# Notes on a Nanobody Site: The DUF1659 Domain-Containing Protein

Start with an arginine. It sits in a loop of the target, a DUF1659 domain-containing protein from Veillonellaceae, and it carries a positive charge in a neighborhood that is largely nonpolar. Any binder that lands here has to do something about it.

The binder is a nanobody, a single antibody domain that reaches its target mainly through three loops, CDR1, CDR2 and CDR3. Structures and outcomes alike are computed, not measured: a calculation judges whether each swap strengthens, weakens or preserves binding. Numbering runs sequentially along each chain.

Target sequence: MKGGDRMRTQQVSAKMKVIMNRDGKSRTFTMSKLRSGAEAANVYTAAKAVSALQKGDLAAVHMVVDTKIEA

Starting nanobody: QVQLVESGGGLVQPGGRLRLSCAASGFTSSIFLMQWYRQSPGTERELVAAILIDFGFTDYGDSVKGRFTISRDNAKTTVYLEMNSLKPEDTATYYCSAWASSREYWGRGTQVTVSS

The predicted pose of the binder on its target:
């Protein structure tokens, strides 16, 4: 008999959203292809670099994770 | 130990091109972000390009966008800055930096001079 009642999750993809204030407006930059298991500190450091290059004030950083649920 | 070594700077005429290299060695943790900065005498240091290893993403400062390209050699942890259509205002010391293990490391810089 197969042991089959455990649910599994698999991270399919992830994105980083960088939200910044520039020229009095909120701007969002989205970067796809975030590696599985990316550490929050590294994601934040990357977001700071993006905001500096865009001459914006970093307002928020989001990690958006797509997770598949399967049996 | 940990080193970042820039090379490829020099004297070039306006409209010319140069390719800078930044060779990383001695790192025990993965580098996740590498950047090029530049600084002219009497000015603040300016971030000109970044490459995010985990994302495969590159971005540029407005003053160099369309003229400079950052890239890497994954096998050797070397980062390049291809500089085209150079202008006198691009004259600066160019520095490479790398982030690994929540720490930023810096090279000693390479001089780029754009002049007739």
């Amino acid at each position: 008999m197969k042991g089959g009642d455990r649910m599994r999750t698999q991270q399919v993809s992830a994105k980083m959203k960088v939200i910044m204030n520039r020229d009095g407006k909120s701007r969002t930059f989205t970067m796809s292809k975030l590696r599985s298991g990316a550490e929050a500190a590294n994601v934040y450091t990357a977001a700071k670099a993006v905001s500096a290059l865009q001459k914006g004030d970093l307002a928020a950083v989001h990690m958006v994770v797509d997770t598949k649920i399967e049996a | 130990q940990v080193q970042l070594v820039e090379s490829g700077g020099g004297l070039v005429q306006p409209g010319g091109r140069l390719r800078l290299s930044c060779a990383a060695s001695g790192f025990t943790s993965s580098i996740f972000l590498m950047q090029w900065y530049r600084q002219s005498p009497g000015t603040e240091r300016e971030l000109v390009a970044a490459i995010l290893i985990d994302f495969g993403f590159t971005d540029y400062g407005d003053s160099v966008k369309g003229r400079f390209t950052i890239s890497r050699d994954n096998a050797k942890t070397t980062v390049y800055l291809e500089m085209n259509s150079l202008k006198p205002e691009d004259t600066a010391t160019y520095y490479c930096s790398a982030w690994a293990s929540s720490r930023e490391y810096w090279g000693r810089g390479t001089q780029v001079t754009v002049s007739s």

The arginine is the target's R35. Beside it in the loop are K33 and L34; before the loop comes a strand with F29 and M31, and after it a helix with N42, V43, T45, A46 and A49. Each candidate below changes one binder residue in the best design so far.

## The arginine loop

The first candidate is D54R, in CDR2. The binder's D54 packs against the target's R35 and forms a salt bridge with it. Tried D54R; binding to the target drops, per model. The best design so far keeps D54. The model finds no reliable placement for the new side chain, so there are no contacts to read. A likely reason is charge: an arginine here would meet another arginine.

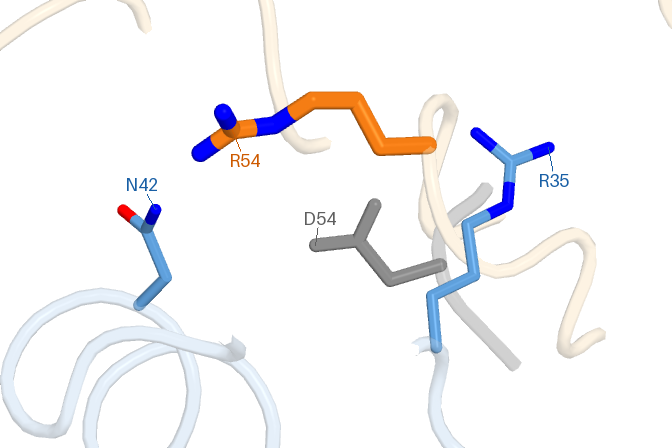
Close-up of D54R, with the old side chain in gray, the new one in orange and target residues R35 and N42 in blue. In every panel, a dashed line is a polar contact in that particular model; some don't hold up in repeat predictions, and the text doesn't count them.

The next candidate, D54L, starts from the same aspartate and its salt bridge with R35. D54L in the binder is expected to raise affinity for the target, and it is carried forward. L54 packs on the target's L34, N42 and V43, and its backbone hydrogen-bonds with the backbone of R35. The binder's F55 also gains contact with M31. Nonpolar packing probably more than repays the lost salt bridge.

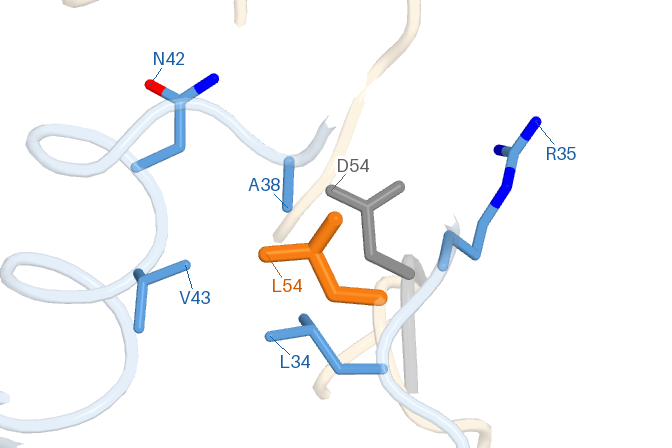
Close-up of D54L with target residues L34, R35, A38, N42 and V43.

## The middle of CDR2

Now F57L. The binder's F57 packs on M31, in the target's strand. The predicted outcome of F57L is a large loss of binding to the target, so F57 stays. No dependable pose emerges for L57. Leucine is nonpolar too, so polarity is not the answer, and the contacts don't explain the result.

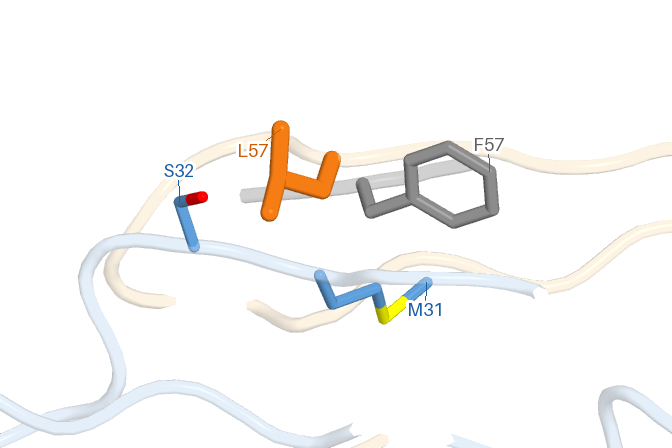
Close-up of F57L with target residues M31 and S32.

Two positions earlier is F55S. F55 packs on the target's M16, M31 and L34, all nonpolar. Tried F55S; binding to the target drops sharply, per model, and F55 is kept. The model cannot place S55 with confidence. Serine is small and polar, so it probably cannot replace the nonpolar surface of the phenylalanine.

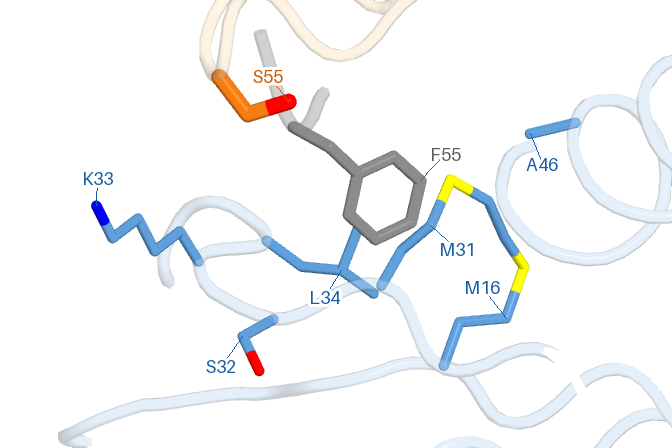
Close-up of F55S with target residues M16, M31, S32, K33, L34 and A46.

## CDR1 and the target's helix

F32T moves to CDR1, where the binder's F32 packs on N42 and T45 of the target's helix. F32T in the binder is expected to lower affinity for the target by a wide margin, and the best design so far is unchanged. T32 gets no trustworthy placement. Threonine is smaller and has no aromatic ring, which may leave this patch poorly covered.

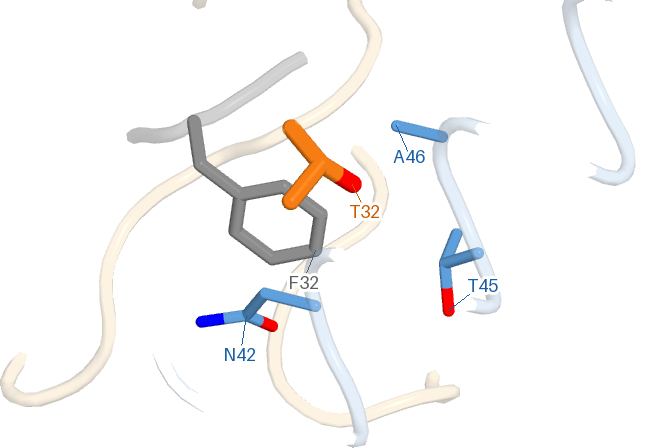
Close-up of F32T with target residues N42, T45 and A46.

F32W replaces the same phenylalanine, with its same N42 and T45 contacts, by a larger aromatic residue. The predicted outcome of F32W is a large loss of binding to the target, and F32 remains. Again the pose is uncertain. Aromatic character is retained here, so the extra bulk of tryptophan is a plausible culprit.

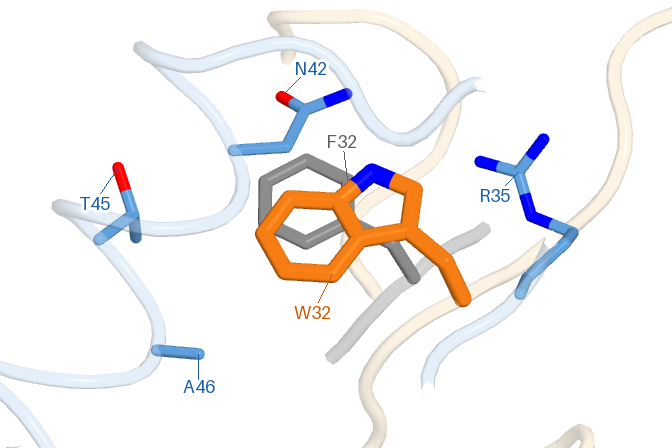
Close-up of F32W with target residues R35, N42, T45 and A46.

## The far end of CDR2

D59L changes an aspartate that packs on the target's L53 and hydrogen-bonds to Q54. Tried D59L; binding to the target rises, per model, and the swap is carried forward. L59 packs on V50 and L53. Elsewhere, the backbone of the binder's I53 gains a hydrogen bond to R35, while L52 lets go of A46. Leucine likely suits these nonpolar neighbors better than a charged side chain does.

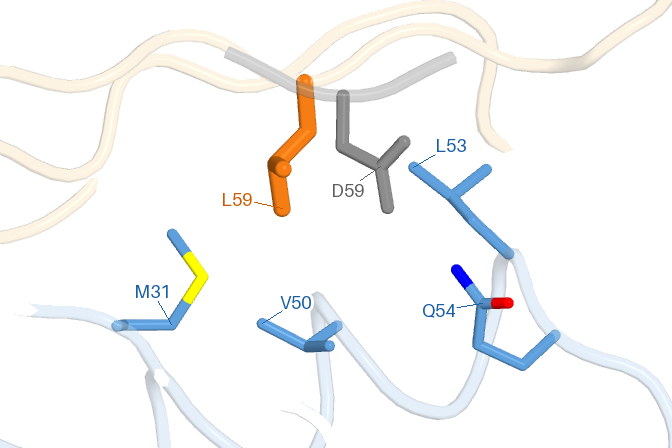
Close-up of D59L with target residues M31, V50, L53 and Q54.

## CDR1 and CDR3 around T45

L33K is a CDR1 swap. The binder's L33 packs on the helix residues T45 and A49. L33K in the binder is expected to lower affinity for the target severely, so L33 stays. K33 has no confident position in the model. A likely cause is that lysine brings a positive charge to a spot where leucine made nonpolar contact.

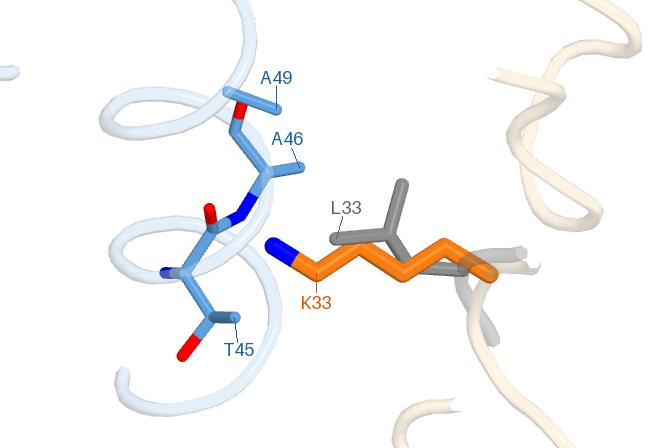
Close-up of L33K, the variant laid onto the earlier design's pose, with target residues T45, A46 and A49.

W99Q tests CDR3, where the binder's W99 also packs on T45. The predicted outcome of W99Q is a large loss of binding to the target, and W99 is retained. Q99 still touches T45, but the binder's L33 no longer does. Glutamine is smaller, polar and not aromatic, so it probably fills the space less well, even with its own contact preserved.

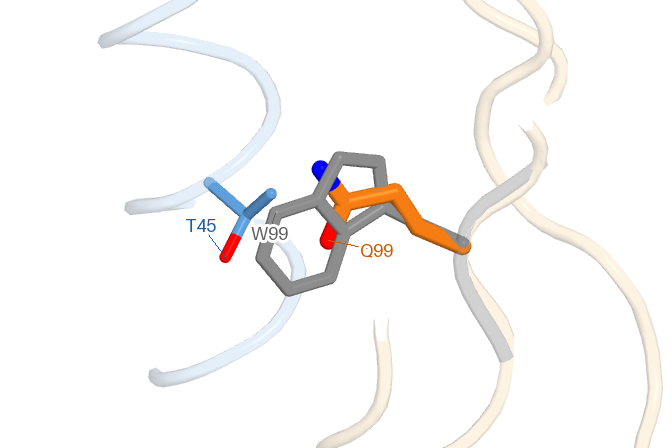
Close-up of W99Q with target residue T45.

## The loop and the strand

L54F returns to the residue that packs on L34, N42 and V43 and pairs with R35 through its backbone. Tried L54F; binding to the target drops steeply, per model, and L54 is kept. F54 packs on R35 alone, and the hydrogen bond from I53's backbone to R35 disappears, although L52 gains M31. The larger ring probably doesn't fit where leucine did.

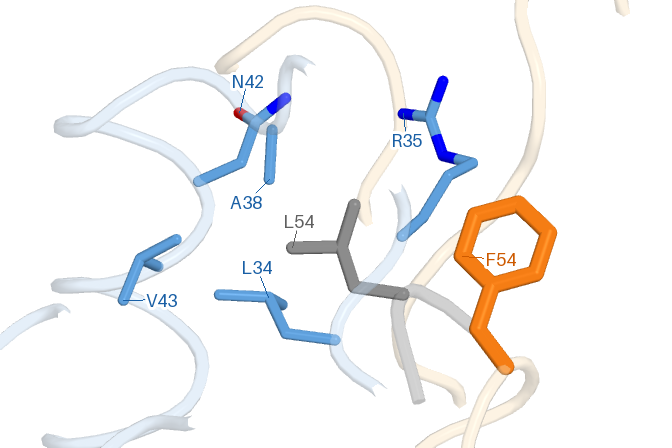
Close-up of L54F with target residues L34, R35, A38, N42 and V43.

F57Y revisits the phenylalanine that packs on M31. F57Y in the binder is expected to leave affinity for the target about the same, so the swap is not carried forward. Y57 keeps M31 and adds a hydrogen bond to S32, while L52 and L59 also reach M31. More contacts do not guarantee a better prediction, and nothing here explains why these bring no gain.

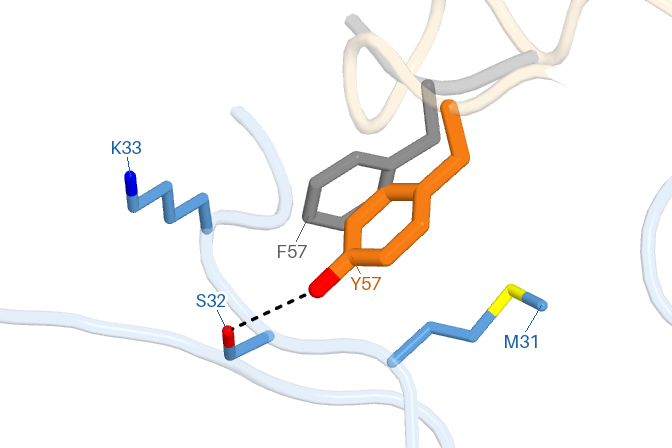
Close-up of F57Y with target residues M31, S32 and K33.

## CDR1 and the loop

F32S again replaces the phenylalanine on N42 and T45. The predicted outcome of F32S is a large loss of binding to the target, and F32 stays in place. S32 has no reliable pose. Like threonine, serine is small and polar, and likely gives up too much of the aromatic surface.

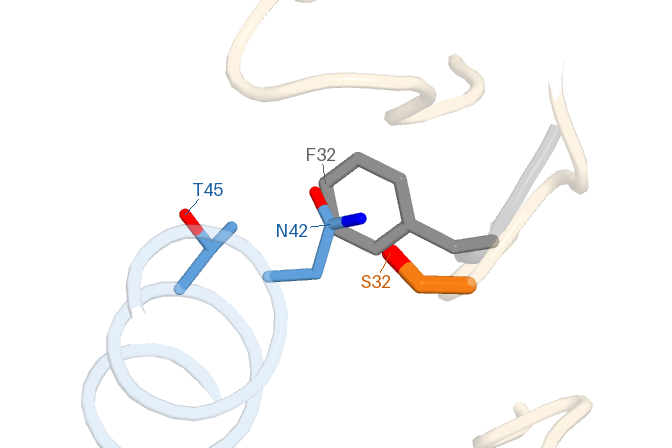
Close-up of F32S with target residues N42 and T45.

L54D puts an aspartate back where leucine packs on L34, N42 and V43. Tried L54D; binding to the target drops heavily, per model, and L54 remains. No confident pose shows whether the salt bridge to R35 returns. Giving up nonpolar packing is the probable cost.

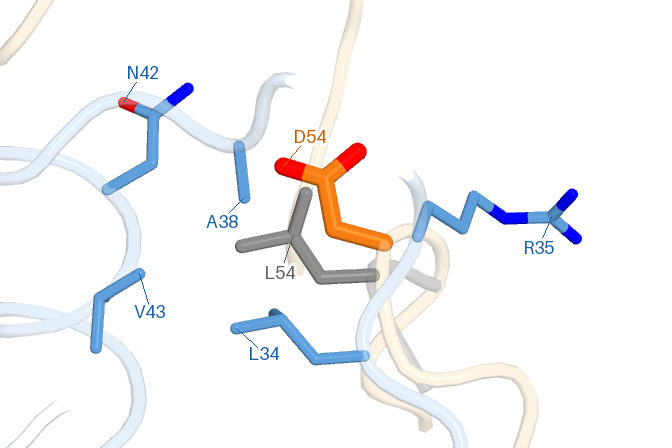
Close-up of L54D with target residues L34, R35, A38, N42 and V43.

## The strand and the end of the helix

F57V is another swap at the residue that packs on M31. F57V in the binder is expected to raise affinity for the target, and it is carried forward. V57 still packs on M31, now joined there by L52 and L59. The tyrosine candidate gained those same two neighbors without improving, so the contacts alone don't account for the difference.

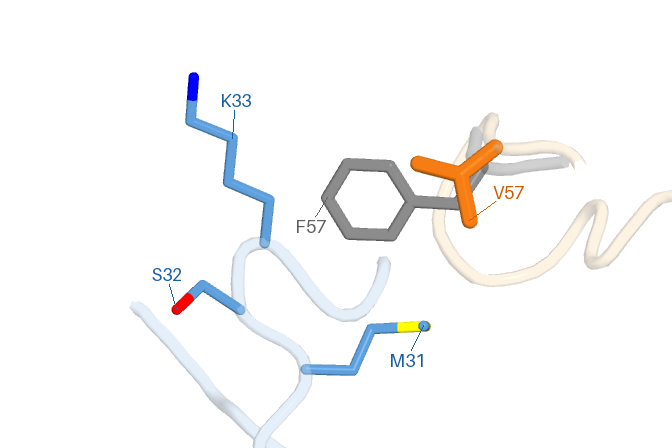
Close-up of F57V with target residues M31, S32 and K33.

A50V enlarges a CDR2 alanine that makes only slight contact with the target's L53. The predicted outcome of A50V is no real change in binding to the target, so A50 stays. V50 packs properly on L53, but L52 trades M31 for A46. The gain and the shift may simply offset each other.

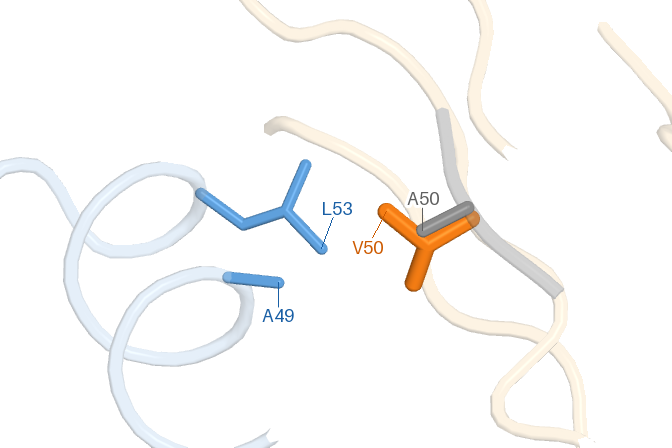
Close-up of A50V with target residues A49 and L53.

L59F enlarges the leucine that packs on F29, M31 and L53. Tried L59F; binding to the target drops greatly, per model, and L59 is kept. F59 holds all three contacts and adds the target's V50, while L52 again trades M31 for A46. The contact list doesn't explain so large a loss; the bulk of the ring is one possible cause.

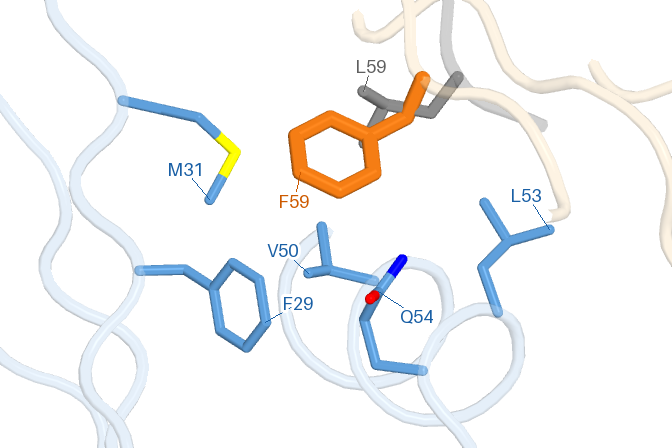
Close-up of L59F with target residues F29, M31, V50, L53 and Q54.

The overall best design therefore carries D54L, D59L and F57V, and is predicted to bind far better than the starting nanobody.

Final nanobody: QVQLVESGGGLVQPGGRLRLSCAASGFTSSIFLMQWYRQSPGTERELVAAILILFGVTLYGDSVKGRFTISRDNAKTTVYLEMNSLKPEDTATYYCSAWASSREYWGRGTQVTVSS

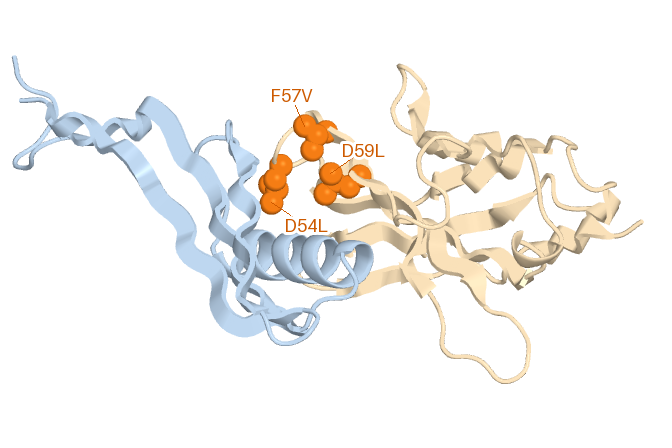
The whole final complex, with the target in pale blue, the binder in pale orange and the side chains that differ from the start as orange spheres.

## What this target wants from a binder

The predictions favor a mostly nonpolar binder surface, with the arginine met by backbone rather than by charge. At position 54, leucine is preferred over aspartate, arginine and phenylalanine: it packs on L34, N42 and V43 while its backbone pairs with R35. At 59, leucine is favored over both a charged aspartate and a bulkier phenylalanine.

Aromatic residues are favored at three places. F32 covers N42 and T45, and smaller polar residues and tryptophan all fare much worse there. F55 covers M16, M31 and L34, and W99 sits on T45; each was tested with only one polar replacement. L33 should stay nonpolar, as far as a single lysine swap can tell.

Position 57, facing M31, resists a simple rule. Valine is favored, tyrosine matches phenylalanine, and leucine does badly, though leucine was tried before D59L was in place. Position 50 seems indifferent to a slightly larger side chain.

What to avoid, then, is charge at 33, 54 and 59, small polar residues at 32 and 55, and the assumption that a bigger side chain or a longer contact list means tighter binding. These remain predictions, and only an experiment can show whether the design binds.